# Side-chain swaps in a nanobody against a Lactobacillus PAC domain-containing protein

The target, a PAC domain-containing protein from Lactobacillus, or possibly one domain of it: MNLFSIHMPKSVSKVKAIVDDLRSGRKDKHAFWFEVRGRFVYIQYLAVRNKAGEYLGVLEVLQDITDLRALQGKKKEL

The starting nanobody (VHH): EVQLLESGGGLVQPGGSLRLSCAASGRSISEFFLAWFRQAPGKERELVSEILNPSFITYADSVKGRFTISRDNSKNTLYLQMNSLKPEDTAVYYCNAIDRDPESDADYWGQGTLVTVSS

In silico complex, binder last:
């Protein structure tokens, strides 16, 4: 399954720009964050490359960071 | 810009099953953060289930283990499989699509499909 979903023409230029950056090696990561239905989500698009440096594709990592943003104080103990 | 049409609602007995469909036209469902909401008479609309990507799916506690959200990109359709239905599941069910593009504020809703669970 392709982790990076295919977008329709309206959003094509942004998706293309992200993919071009990652494929070319200009960047290894793009990240975005915003609220979706009361959750604060953090999305990373990561270039996947083999040991030879060849571009293999894009990995999308999505995280709900709502609770992380609410952390206060510190936790230093296991 | 995207149009959402729900179907599959109806009258069913407690313990029964229904499968709701939300057919999208105009744009691919892969462009959106997808969800099902429901609104019972006299209640606020509530989130039932959502897909943010294939690895991030949530369910309201009241439906976990009974309902399954899924999508079929080739048919451009979002589904909700509802099993072991209870009278408290009676509601109008709505499909919701939020544009994944962070520069877009677009938020789309279908017209809804009525599910009645009654003996």

The site lay mainly on the target's strands, where hydrophobic Phe34, Val36, Ile43 and Leu62 mixed with charged Arg39, Glu60 and Asp64. A target loop supplied Arg37, and a helix supplied Ser11 and Lys14.

Numbering runs sequentially along each chain, without an antibody scheme. All structures and binding effects here were computed, not measured. Each trial was compared with the parent sequence, the best design up to that point.

## Trial 1: Phe33 to Tyr and Asn53 to Val

Swapping Phe33 to Tyr and Asn53 to Val weakened predicted binding. In CDR1, Phe33 had rested against target Phe34, Val36 and Ile43, with a backbone hydrogen bond to Arg37. In CDR2, Asn53 had hydrogen-bonded to target Glu60 and touched Leu62. The variant could not be placed reliably. Either tyrosine's added hydroxyl or the loss of asparagine's amide could have been responsible.

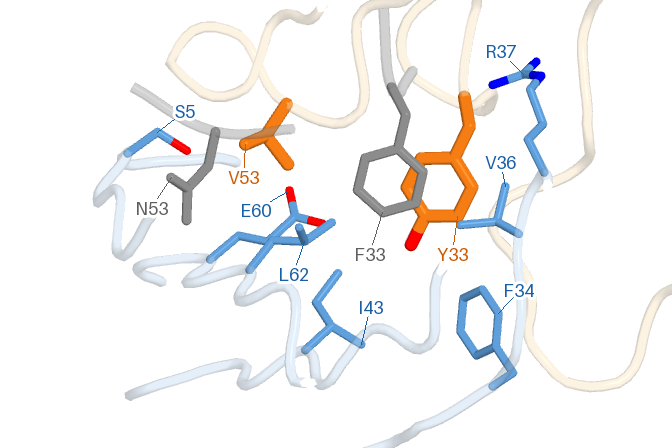
Phe33 to Tyr and Asn53 to Val, with old side chains gray, new ones orange, and target residues including Phe34, Val36 and Glu60 blue. These views use one predicted model apiece and draw its polar contacts as dashes; a bond that most other predictions lack is treated as absent in the text.

## Trial 2: Ile98 to Ser

Ile98 to Ser came out behind in the prediction. This CDR3 isoleucine had lain against target Arg37, and with serine the binding arrangement became uncertain. Arginine has a hydrocarbon stem, which a small polar residue probably covers poorly.

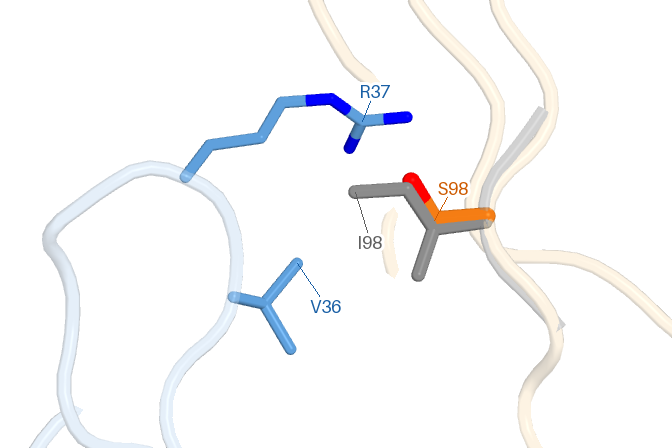
Ile98 to Ser near target Val36 and Arg37, with the variant laid onto the parent's pose.

## Trial 3: Ala35 to Pro

Predicted binding was far weaker after Ala35 to Pro. Alanine, at the end of CDR1, had also contacted target Arg37, and the variant gave no dependable complex. Proline lacks a backbone NH and may have distorted the strand supporting this contact.

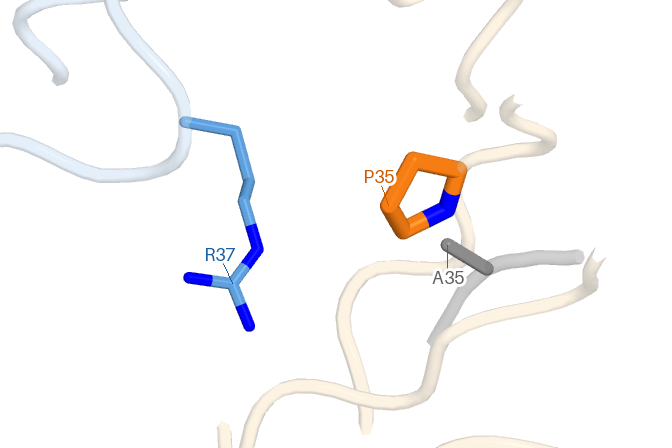
Ala35 to Pro beside target Arg37.

## Trial 4: Ser30 to Gln

Ser30 to Gln left predicted binding about the same and was not kept. The CDR1 serine had grazed target Ile6 and His7. Glutamine leaned on His7 and hydrogen-bonded to it, while binder Asn53 lost its packing against target Leu62. A new hydrogen bond need not bring a net gain.

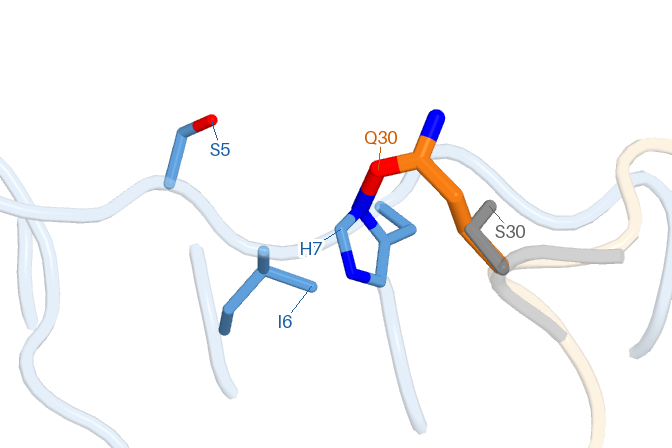
Ser30 to Gln with target Ser5, Ile6 and His7.

## Trial 5: Thr58 to Ala

Thr58 to Ala came out ahead in the prediction and entered the parent sequence. The CDR2 threonine had pressed against target Arg39. Alanine hardly reached it, but binder Glu50 and Phe56 now packed there. The smaller side chain may have let the arginine settle against an acid and an aromatic ring, both suitable partners for its charge.

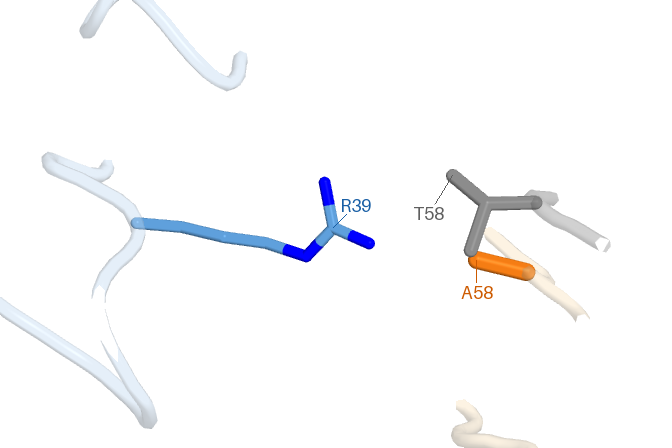
Thr58 to Ala beside target Arg39.

## Trial 6: Arg100 to Tyr

With Arg100 to Tyr, predicted binding was weaker. The CDR3 arginine had formed a salt bridge with target Glu60. Tyrosine offered a hydrogen bond instead and packed against target His7 and Ile43. Meanwhile, binder Phe33 lost contact with Ile43, and binder Arg27 approached the target's similarly charged Lys10. The new packing apparently could not repay these changes.

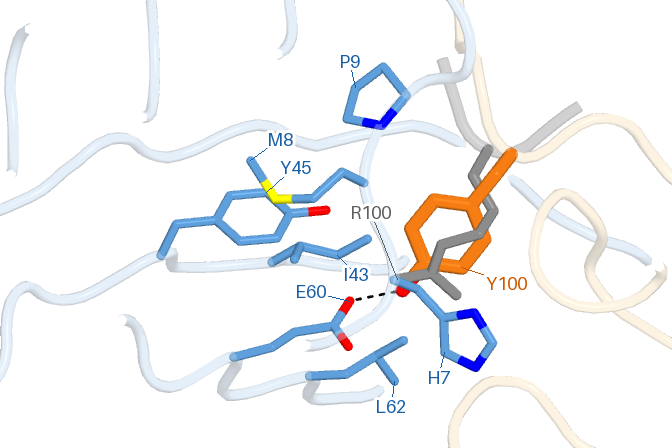
Arg100 to Tyr among target residues including His7, Ile43 and Glu60.

## Trial 7: Asn53 to Gly

Asn53 to Gly fell far behind in the prediction. The hydrogen bond to target Glu60 and the packing against Leu62 both vanished, and glycine made no lasting contact. Added flexibility in CDR2 may have compounded the loss.

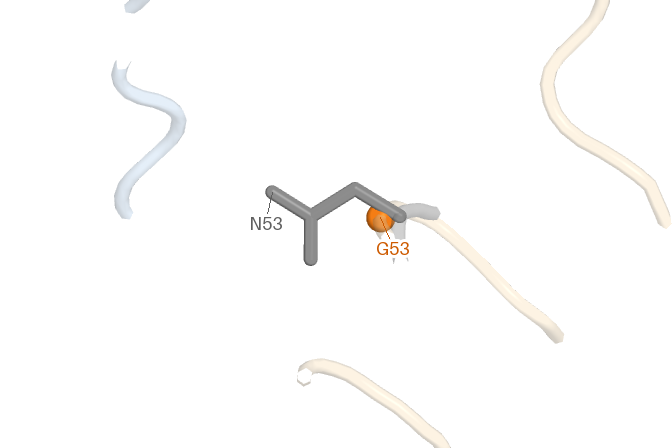
Asn53 to Gly, with the old binder laid onto the new pose and no target residue close enough to draw.

## Trial 8: Ser30 to Ala and Glu50 to Asp

Together, Ser30 to Ala and Glu50 to Asp made predicted binding far weaker. Position 30 had no stable contact before or after. In CDR2, aspartate kept glutamate's salt bridges to target Arg37 and Arg39, but its packing shifted from Arg39 to Arg37. The shorter acid may have strained the geometry, though neither swap was tested alone.

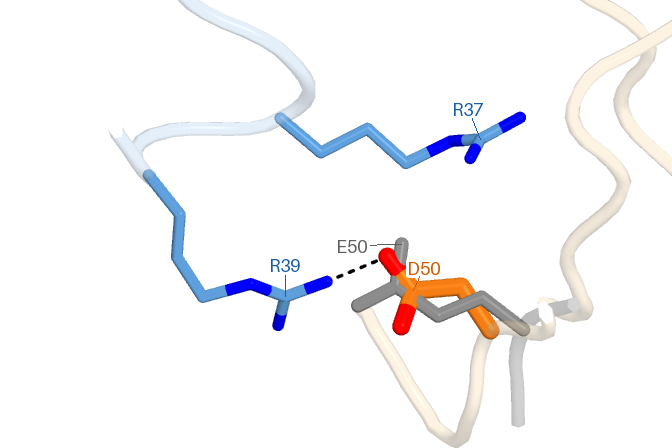
Glu50 to Asp with target Arg37 and Arg39.

## Trial 9: Ser55 to Asp

Ser55 to Asp came out roughly level in the prediction, so the parent sequence stayed. Neither residue at this CDR2 position engaged the target consistently, which probably explains why the added charge mattered little.

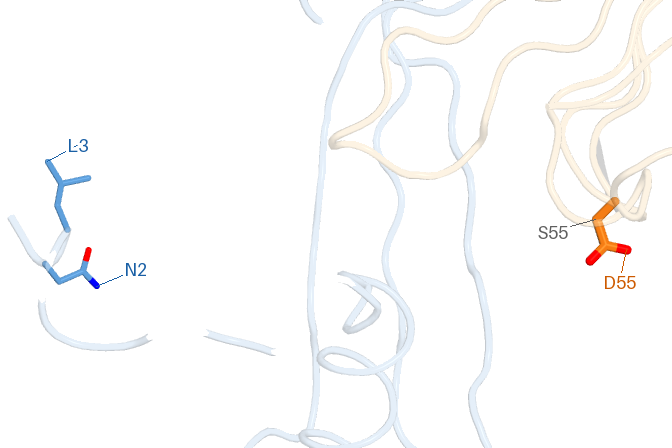
Ser55 to Asp with target Asn2 and Leu3.

## Trial 10: Pro102 to Gln

Pro102 to Gln strengthened predicted binding and was carried forward. Both residues lay against target Phe34, so the contacts did not explain the gain. Releasing proline's backbone constraint may have suited CDR3.

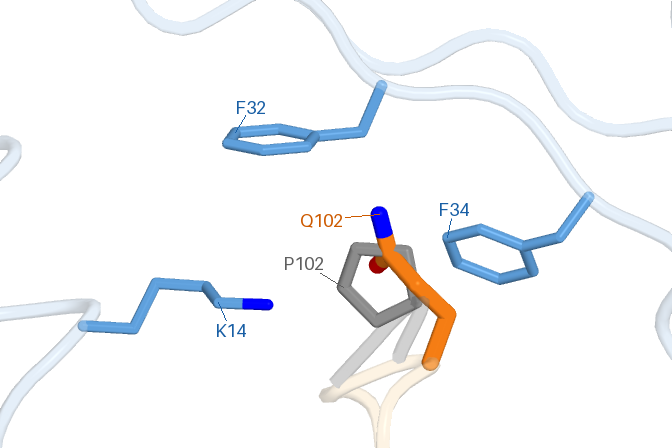
Pro102 to Gln with target Lys14, Phe32 and Phe34.

## Trial 11: Ile29 to Val and Asp101 to Asn

The pairing of Ile29 to Val and Asp101 to Asn came out ahead in the prediction, and both joined the parent sequence. Position 29, in CDR1, made no persistent contact in either form. In CDR3, Asp101 had packed against target Ser11 and Lys14, hydrogen-bonding to the Ser11 backbone and forming a salt bridge with Lys14. Asparagine kept only the Ser11 packing. These losses did not account for the gain, and neither swap can be credited separately.

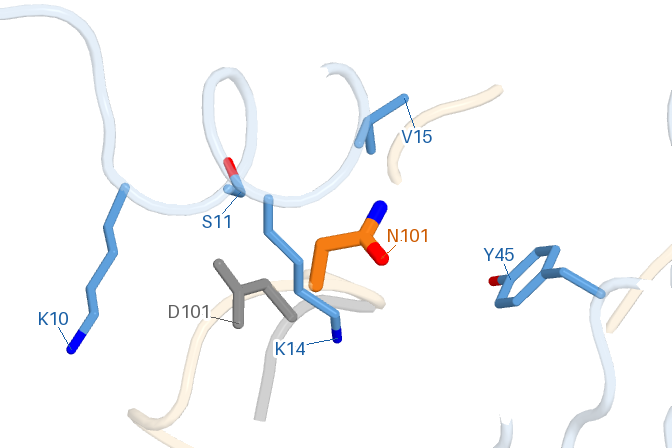
Asp101 to Asn near target residues including Ser11 and Lys14.

## Trial 12: Phe33 to Leu

Predicted binding became far weaker with Phe33 to Leu. The ring had covered target Phe34 and Val36, and the leucine variant found no convincing placement. Hydrophobicity alone seemed insufficient here, suggesting that the ring's size and flat shape mattered.

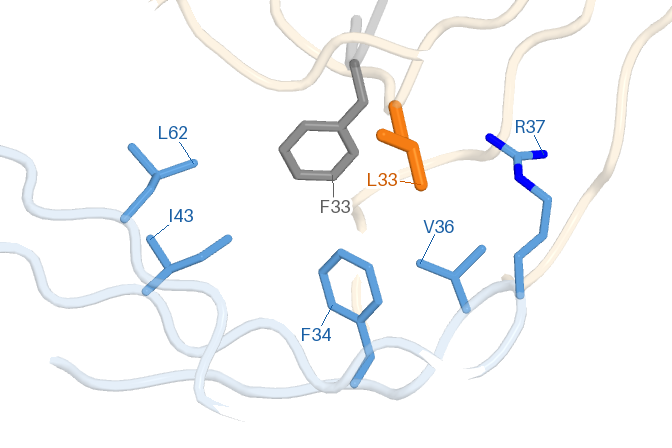
Phe33 to Leu among target residues including Phe34, Val36 and Arg37.

## Trial 13: Gln102 to Pro

Returning Gln102 to Pro put the design behind in the prediction. In this parent, glutamine only brushed target Ser11, and proline held no regular contact. The result agreed with trial 10, again suggesting an effect on loop shape more than on direct contact.

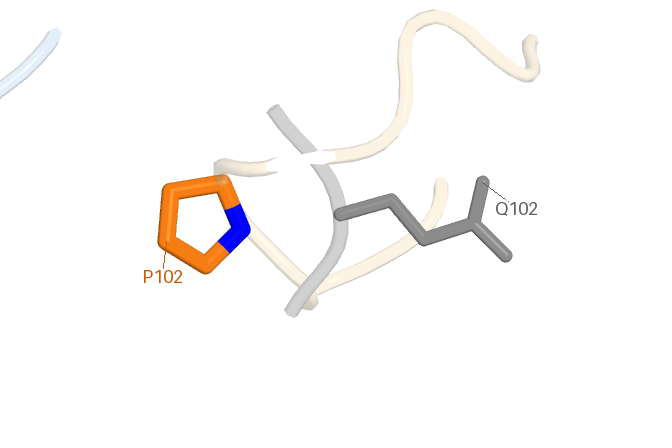
Gln102 to Pro, with the old binder laid onto the new pose and no target residue near enough to show.

## Trial 14: Asn53 to Lys

Asn53 to Lys came out far behind in the prediction. Lysine still touched target Leu62 and hydrogen-bonded to its backbone, but the Glu60 bond disappeared, with no salt bridge replacing it. Binder Phe56 lost its packing against Leu62, while binder Phe33 gained some, and binder Asn101 and Glu103 added contacts with target Lys14. As with glycine, losing the short amide's fit to Glu60 was a plausible cause.

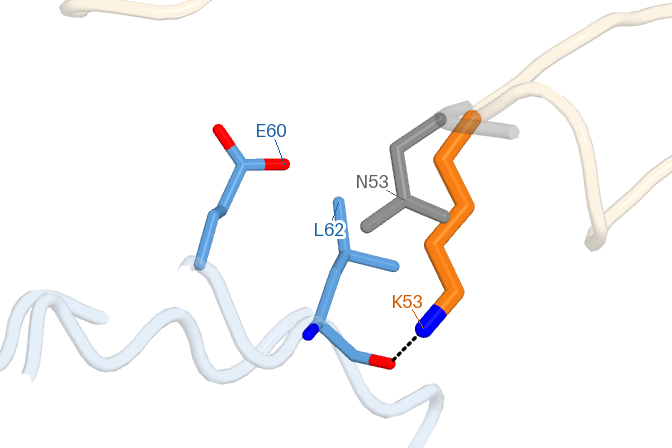
Asn53 to Lys with target Glu60 and Leu62.

## Trial 15: Ile98 to Asp

Ile98 to Asp gave weaker predicted binding. Where isoleucine had packed against target Arg37, aspartate only skimmed Val36 and Arg37 and formed no salt bridge. Like serine earlier, it suggested that this position needed nonpolar bulk.

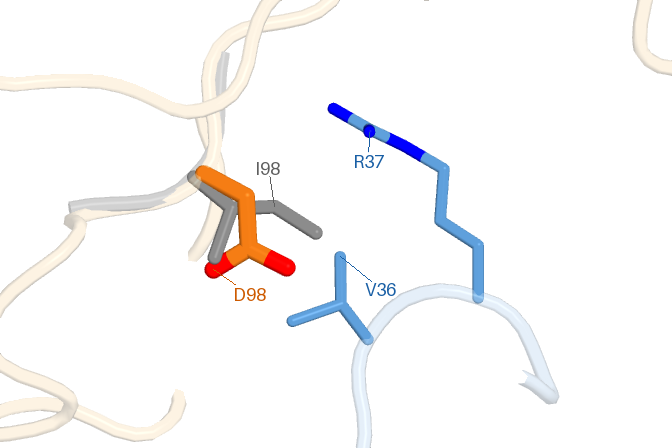
Ile98 to Asp near target Val36 and Arg37, with the old binder laid onto the new pose.

## Trial 16: Arg27 to Leu

After Arg27 to Leu, the design trailed its parent in the prediction. The CDR1 arginine had made only glancing contact with target Ser11, and leucine made none that lasted. Binder Asn101 gained a backbone hydrogen bond to target Lys14. The contacts left this decline unexplained.

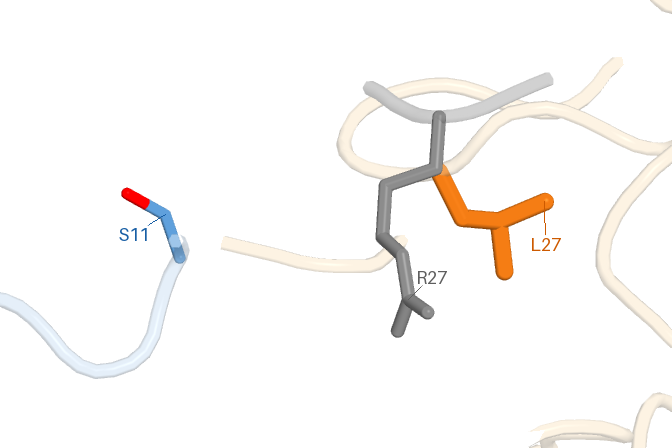
Arg27 to Leu with target Ser11.

## Ile29 to Val, Thr58 to Ala, Asp101 to Asn and Pro102 to Gln combined

The best design, from trial 11, carried these four swaps. Its predicted binding was far stronger than that of the starting nanobody, and its interface was modelled with confidence.

Its sequence: EVQLLESGGGLVQPGGSLRLSCAASGRSVSEFFLAWFRQAPGKERELVSEILNPSFIAYADSVKGRFTISRDNSKNTLYLQMNSLKPEDTAVYYCNAIDRNQESDADYWGQGTLVTVSS

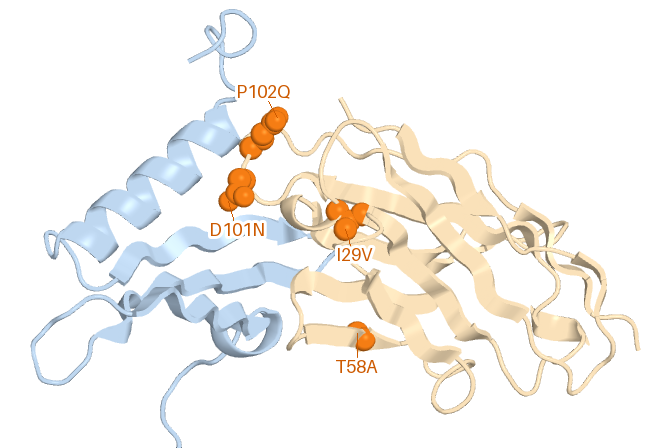
The whole final complex, with the target pale blue, the binder pale orange and side chains that differ from the start as orange spheres.

## What this target wants from a binder

The predictions favored phenylalanine at binder position 33, over target Phe34 and Val36. Around target Arg37, they favored small Ala35 and nonpolar Ile98, with Glu50 bridging to both Arg37 and Arg39. At target Glu60, they preferred the short amide of Asn53 and the positive charge of Arg100. Binder Phe37 and Asn96 also met target Arg37, and binder Leu52 and Phe56 covered target Leu62, but these were never varied.

Gains came around this core, from a small residue at binder position 58, glutamine at 102, and Val29 together with Asn101. The predictions argued against proline at 35 or 102, leucine at 27 or 33, glycine or lysine at 53, small polar residues at 98, tyrosine at 100 and, less certainly, a shorter acid at 50.